# Editing a minibinder against RNA 2',3'-cyclic phosphodiesterase

A phenylalanine on a β-strand, accompanied by histidines and several arginines, marked this site on RNA 2',3'-cyclic phosphodiesterase from the Patescibacteria group. The binder was a three-helix protein of 66 residues.

Target sequence: MKRIFLGIDLPHELKNKIEKLKNEYQLKNLPIKLVEPENSHIAFKFLADLTDEQIARVAETVSRAVENFKCFNVSISGCLAFPNFEHARVLALKVVSPNLNGLATKLFSRFNELDFIEPEQRPYAPHVTLGRIKDTLTLSQQQKISQLKFGAEFLVDRLQLFHSQLTADGPAYAVLKNFQLK

Starting binder: DDILDKAYDELDELIDNNDIDDDAYFDIQSALEAAFDKNKDATDEELKKVVEEIIKRFAKQIKRRR

Backbone model:
Amino acid sequence: MKRIFLGIDLPHELKNKIEKLKNEYQLKNLPIKLVEPENSHIAFKFLADLTDEQIARVAETVSRAVENFKCFNVSISGCLAFPNFEHARVLALKVVSPNLNGLATKLFSRFNELDFIEPEQRPYAPHVTLGRIKDTLTLSQQQKISQLKFGAEFLVDRLQLFHSQLTADGPAYAVLKNFQLK
Amino acid sequence: DDILDKAYDELDELIDNNDIDDDAYFDIQSALEAAFDKNKDATDEELKKVVEEIIKRFAKQIKRRR
Repeated sequence: MKRIFLGIDLPHELKNKIEKLKNEYQLKNLPIKLVEPENSHIAFKFLADLTDEQIARVAETVSRAVENFKCFNVSISGCLAFPNFEHARVLALKVVSPNLNGLATKLFSRFNELDFIEPEQRPYAPHVTLGRIKDTLTLSQQQKISQLKFGAEFLVDRLQLFHSQLTADGPAYAVLKNFQLK
Repeated sequence: DDILDKAYDELDELIDNNDIDDDAYFDIQSALEAAFDKNKDATDEELKKVVEEIIKRFAKQIKRRR
């Protein structure tokens, strides 16, 4: 079985901008485990551990869902904290695109038809994870991250199925399949 | 809330033990937060059962280690 998620890899230039952001705001000085730049992405859905047959069925489902879906731009902006800034556990950048939300709705509807996939009923909250907060932030630290400013845009022209392999050095993501948009 | 805090302790242990990644962590976190919002009028015992069910279901989906 392989651990699978569906998502969008980021352009190299965007990953570089995110690294500059981490340095500008000195995020390494917070009690935060930062995501390595090679692992930066926008996730649609965590699919858990799947057999090769189940992966093939997921891949077919994704291919049909995107068959006539056009490429679209996404905007990435300043900071989100999950569940909120006061009790932050995950720090992220906000992703905004009506087309991304539309594609997510279509994908989740199709995935809910697969009996081995956990149904998704929660609102989709697209984001780029910056890191996991490992300890309570001071008020000063909370104010710093809440005022984080970022702006970028890129064209989404494909989706990927990722294999997540947990190694001693953290997760390693491998692309199993690309799904081109029109 | 003490029940939610204990759930996060279990979730933090999973990721710190390298049993899950950030996407899995976020997925479970989102399920826990949604369950607490949906069950605002539930008793502590009911909330505890809902939390245990969420973590057990997810743990079964990722406990396929060789």

All structures and effects on binding were computed, not measured. Each variant was made from and compared with the best design so far, called the template. Edits always refer to the binder.

## S30M/A34D

S30M/A34D was expected to improve binding, and became the template. On helix 2, Ser30 had touched only the target's Arg122, whereas Met30 also reached Phe82. Asp34 rested against Arg122, which alanine had only grazed. A longer nonpolar chain by the ring and an acid by the arginine could each have helped.

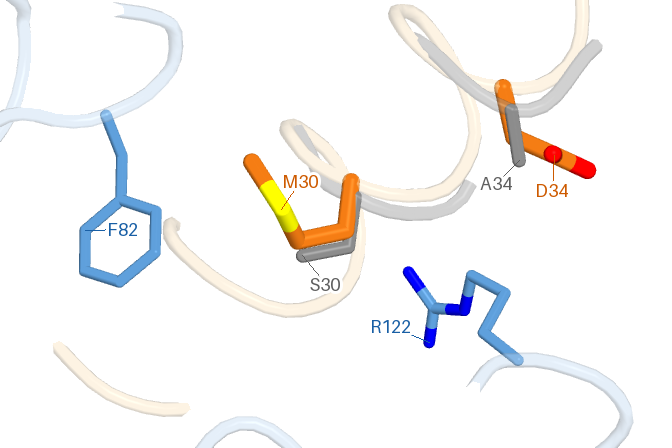
S30M/A34D by target Phe82 and Arg122, with old side chains gray, new ones orange and target residues blue. Each close-up shows one of several predicted models, with close polar atoms joined by dashes; only those that persist from model to model count as bonds in the text.

## Y8F/Q29L/K48R/Q61M

This variant behaved in the prediction as an improved binder, and all four edits were kept. Leu29 traded a hydrogen bond to the target's Phe82 backbone for broader packing across Phe82, Pro83 and Arg89, while Phe8 on helix 1 added Pro83. On helix 3, Met61 left target Ala48, Asp49 and Glu118 for Phe46 and a backbone hydrogen bond to Arg3; binder Arg48 made no lasting contact. Better nonpolar coverage was a plausible cause.

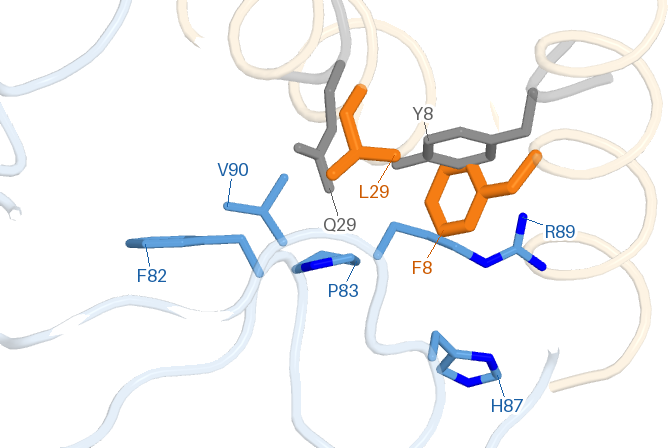
Q29L and Y8F near target Phe82, Pro83 and Arg89.

## D5P/D9Y/N18T/D23M

For this variant, predicted binding deteriorated, so the template stayed. Pro5 and Tyr9 removed two salt bridges to the target's Arg89, and Thr18 lost hold of Ala168. Met23 touched more of the target but gave up a hydrogen bond to its His41. The added packing apparently did not repay the polar losses.

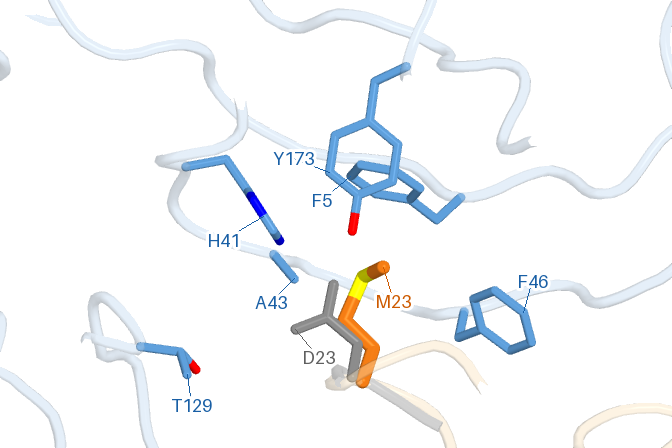
D23M among target Phe5, His41, Ala43 and Phe46.

## I20L/D21T/M30F

Given I20L/D21T/M30F, the variant was expected to bind far more weakly than the template. It could not be placed reliably, leaving its contacts unknown. The binder's loop residue Asp21 had formed a salt bridge with target Arg3 and a hydrogen bond with Ser164. Losing that carboxylate may have mattered, although neither accompanying edit could be excluded.

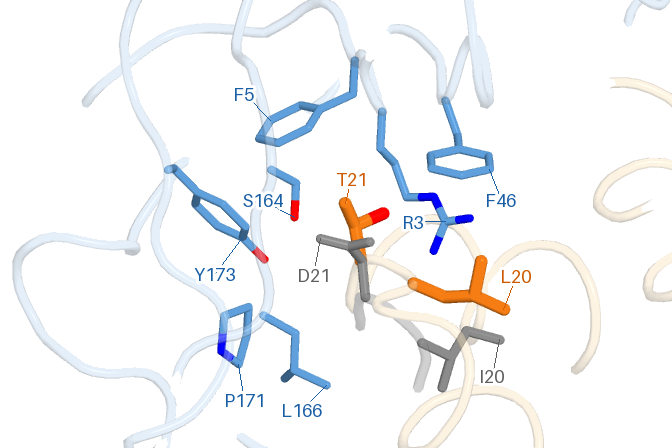
D21T and I20L with target Arg3, Ser164 and Leu166.

## D1S/D27I/M61P

D1S/D27I/M61P was expected to weaken binding, and was dropped. Positions 1 and 27 had little or no contact before or after. Pro61 lost both the backbone hydrogen bond to target Arg3 and the packing against Phe46, perhaps because proline's ring constrained the end of helix 3.

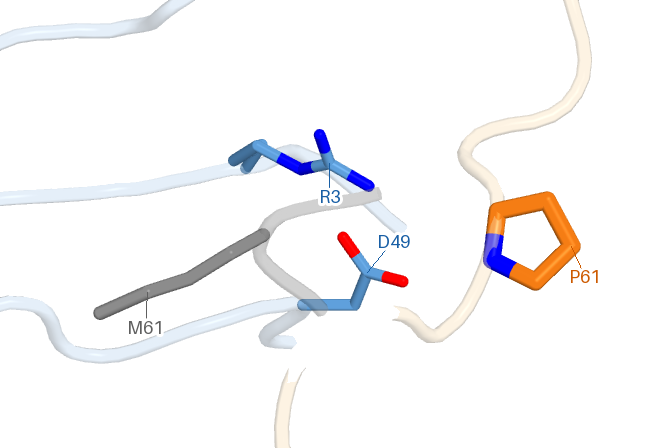
M61P near target Arg3 and Asp49, with the old binder laid onto the new pose.

## L4V/D21S/F26V

This variant was modelled as a compromised binder. Val4 still touched target His87, but Ser21 lost the bonds to Arg3 and Ser164. On helix 2, Val26 kept the target's Phe82 while exchanging His127 for Val90. Either the missing charge or valine's shorter reach could have been costly.

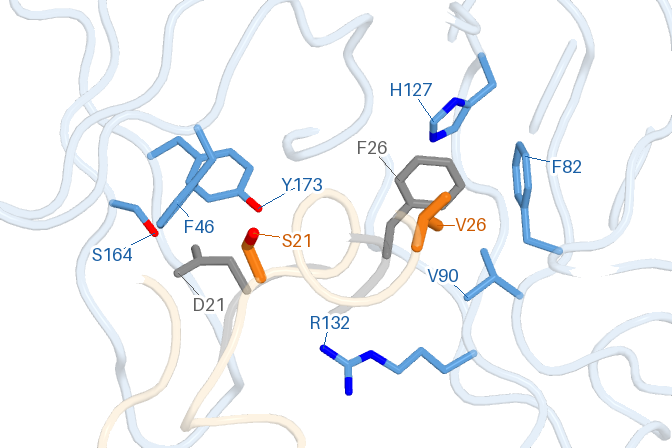
D21S and F26V with target Phe82, Val90, His127 and Ser164.

## D1A/Y25M/L29I

With D1A/Y25M/L29I, computed binding declined. Tyr25 on helix 2 had lain against target Val90 and Arg132; methionine kept Arg132 but swapped Val90 for Arg89. Ile29, branching closer to the backbone than leucine, lost target Phe82. Position 1 still made no stable contact, so thinner hydrophobic packing seemed the likelier cause.

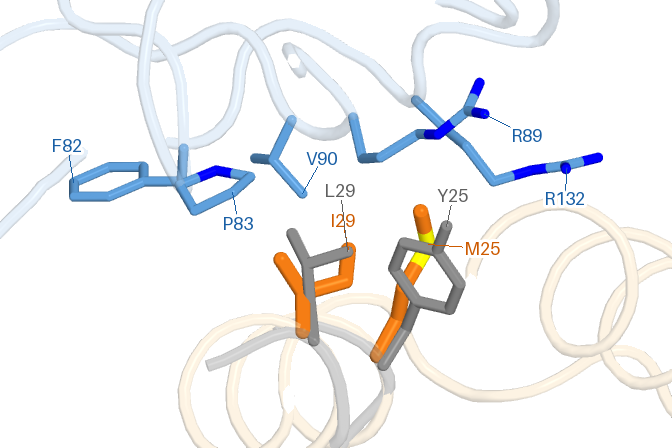
L29I and Y25M near target Phe82, Val90 and Arg132.

## D22E/Y25L/F26Y/K60R

Given these edits, the variant was expected to fall short of the template in binding. Glu22 moved from target Arg132 to Thr129, and Arg60 lost lysine's contact with target Ala48. Leu25 and Tyr26 kept their predecessors' partners, although the binder's Leu29 slipped off Phe82. The contacts singled out no cause.

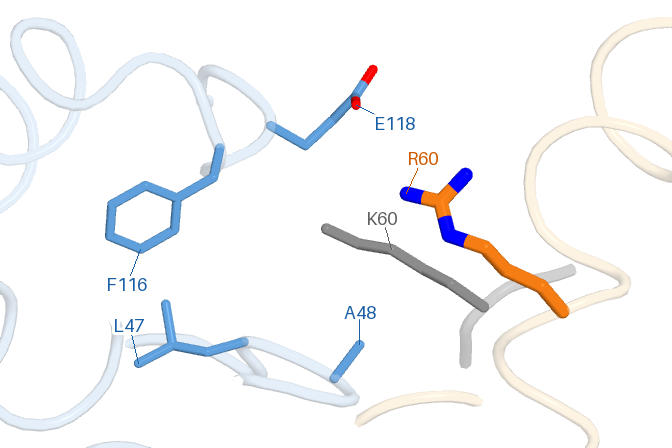
K60R near target Ala48 and Glu118.

## F8M/D19Q/A24L

F8M/D19Q/A24L was expected to leave binding about as it was, and was not kept. Met8 lost target Pro83, the Gln19 backbone bonded to target Arg3, and Leu24 stayed on Phe46. The binder shifted, losing two salt bridges to Arg89 and gaining one to Arg132. These exchanges may have balanced.

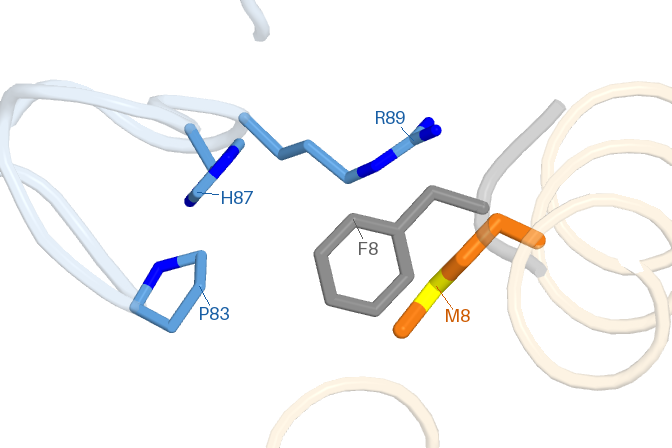
F8M beside target Pro83, His87 and Arg89.

## D21V/D27E/M61F

This variant behaved in the prediction as a severely compromised binder. Val21 lay among the target's aromatic rings, but its side chain could not bond to Arg3 or Ser164. Phe61 also lost its position's backbone bond to Arg3. Glu27 paired with target Arg122 but approached the like-charged Glu120. Packing again seemed a poor substitute for polar bonds.

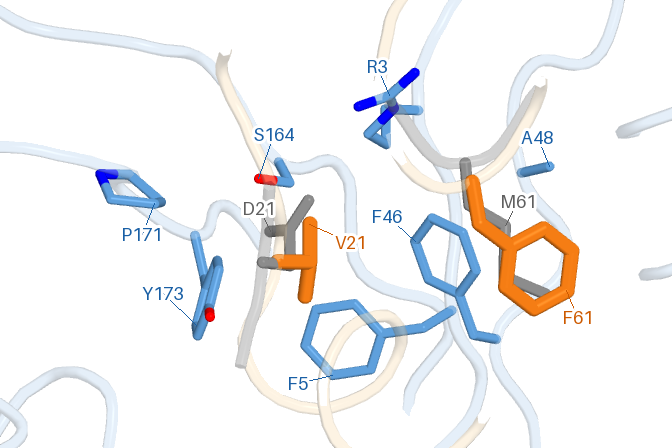
D21V and M61F with target Arg3, Phe46 and Ser164.

## F8K/D9N/D19T/E33D

For this variant, modelled binding worsened. Lys8 lost target Pro83 and brought a positive charge to Arg89, while Asn9 removed a salt bridge to that same arginine. Thr19 gained a backbone bond to target Arg3, and Asp33 remained on Pro83. A less acidic helix 1 probably suited Arg89 poorly.

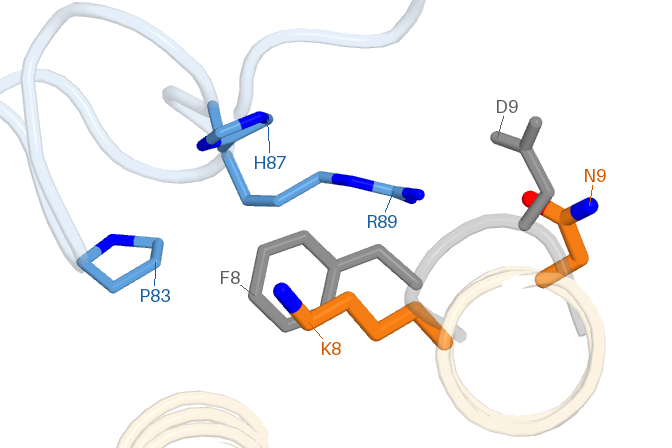
F8K and D9N near target Pro83 and Arg89.

## D22I/F26M/K63S

Given D22I/F26M/K63S, the variant was expected to bind less well than the template. Ile22 added target Thr129, but Met26 exchanged His127 for Val90. Near the binder's end, Ser63 lost lysine's packing and hydrogen bond with target Leu166. Either loss could have contributed.

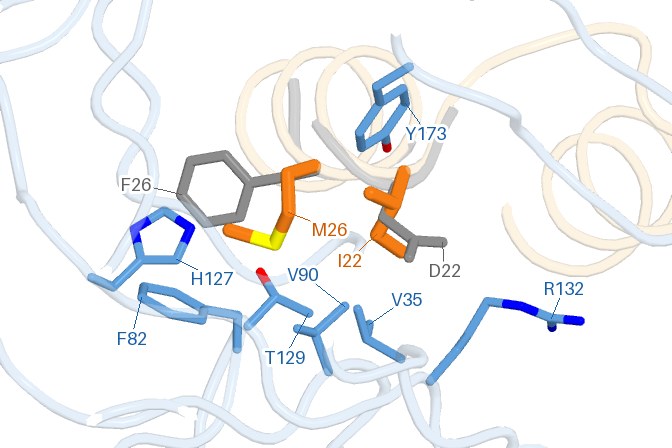
D22I and F26M with target Val90, His127, Thr129 and Arg132.

## L4I/N17L/D19N/D23S

These edits were expected to leave binding roughly unchanged, and the template stayed. In a shifted pose, Ile4 left target His87, Leu17 bonded to Arg132 through its backbone, and Asn19 met Leu166 and Gly170. Ser23 lost the hydrogen bond to target His41, suggesting that this bond was dispensable when other contacts rearranged.

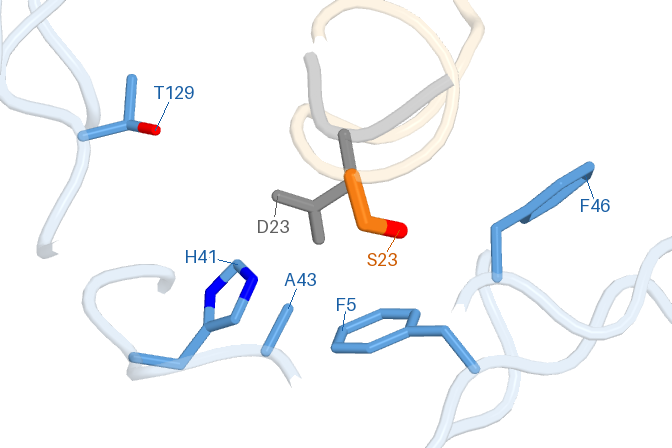
D23S near target His41 and Phe46.

## D19N/Y25H/F26K/M61I

This variant was modelled as a far weaker binder. Lys26 placed a charged side chain against target Phe82 and His127, where shedding water would probably be expensive. His25 lost target Arg132, and Ile61 lost Arg3 and Phe46, while Asn19 settled on Leu166. The blame could not be assigned to lysine alone.

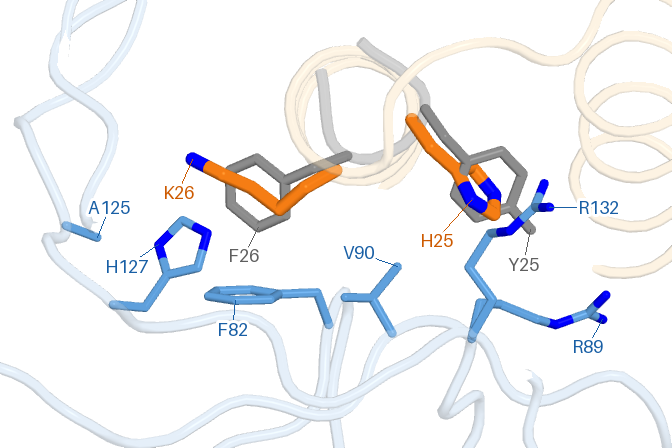
F26K and Y25H among target Phe82, Val90, His127 and Arg132.

## F8E/F26I/M61S

For the F8E/F26I/M61S variant, predicted binding improved, making it the template. Glu8 gave up target Pro83 but formed a salt bridge with Arg89. Ile26 added target Val90 while keeping Phe82 and His127, a combination that valine and methionine had missed. Ser61 preserved both Phe46 packing and the backbone bond to Arg3, so bulk there seemed unnecessary. Charge pairing and nonpolar fit may have shared the credit.

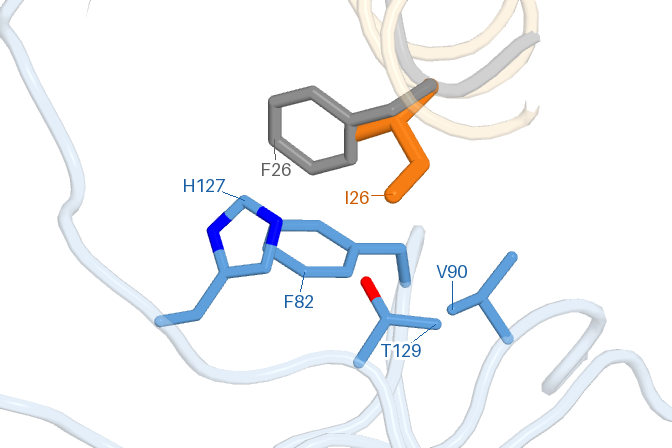
F26I among target Phe82, Val90 and His127.

## E10M/E33Y

Given E10M/E33Y, the variant was expected to roughly equal the template in binding, and was not kept. Position 10 had no stable partner, and Tyr33 rested on target Pro83 as glutamate had. Elsewhere, binder Asp21 exchanged its Arg3 salt bridge for a hydrogen bond to Tyr173, possibly a compensating trade.

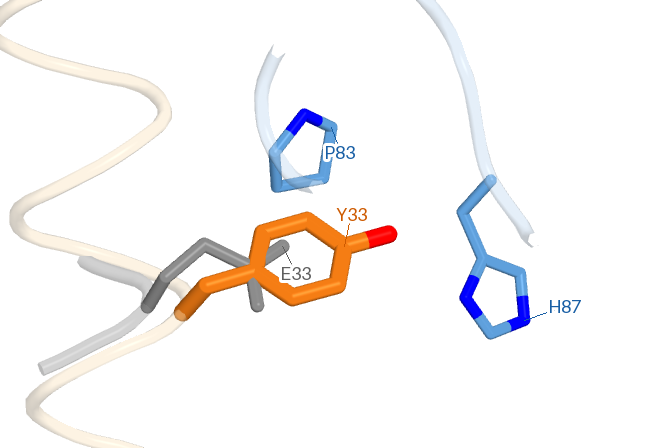
E33Y beside target Pro83 and His87.

## E33Y/D37E

E33Y/D37E was expected to leave binding much the same, and the template stood. Tyr33 again touched only target Pro83, and position 37 on helix 2 made no lasting contact with either acid. Larger side chains apparently offered little without new partners.

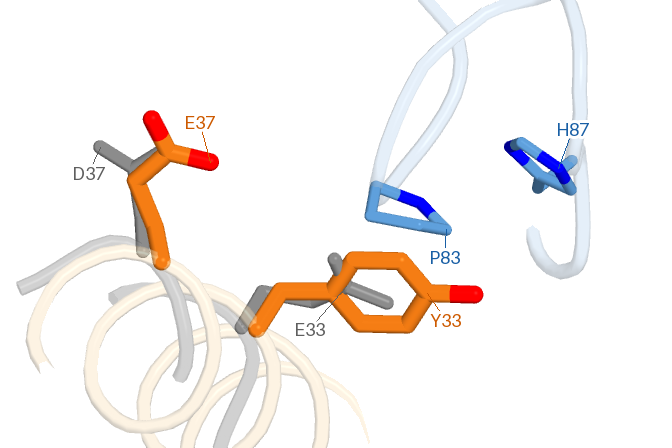
E33Y/D37E with target Pro83 and His87.

## The final design and the target's preferences

The best design came from the F8E/F26I/M61S variant. Relative to the start it carried Y8E/F26I/Q29L/S30M/A34D/K48R/Q61S, and it was predicted to bind far better, with a confidently modelled interface.

Final binder: DDILDKAEDELDELIDNNDIDDDAYIDILMALEDAFDKNKDATDEELRKVVEEIIKRFAKSIKRRR

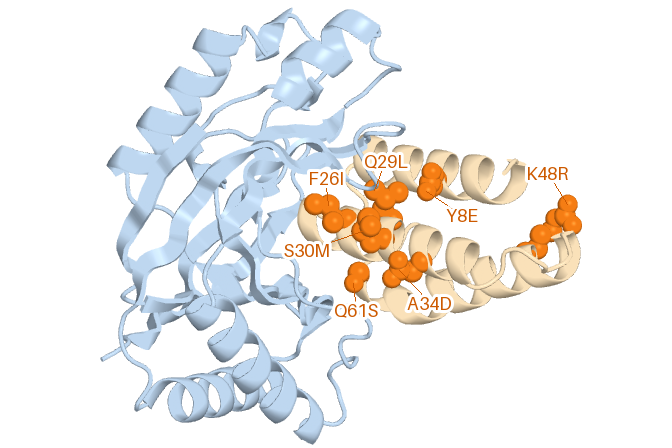
The final complex, with the target pale blue, the binder pale orange and side chains that differ from the start as orange spheres.

The predictions favored a nonpolar center bordered by acids, though grouped edits made every single-position preference an inference. On binder helix 2, Ile26, Leu29 and Met30 covered the target's Phe82, Pro83, Val90 and His127, while aromatic Tyr25 spanned Val90 and Arg132. Binder acids at 8, 9 and 12 paired with target Arg89, Asp16 with Arg132 and Lys134, Asp21 with Arg3, and Asp34 with Arg122. At binder position 61, the favored residues, methionine and serine, allowed a backbone bond to Arg3.

The predictions disfavored variants that replaced the binder's Asp21 or Tyr25, put lysine at 8 or 26, or put proline, phenylalanine or isoleucine at 61. They favored keeping acids opposite the target's arginines and fitting aliphatic side chains closely around its Phe82.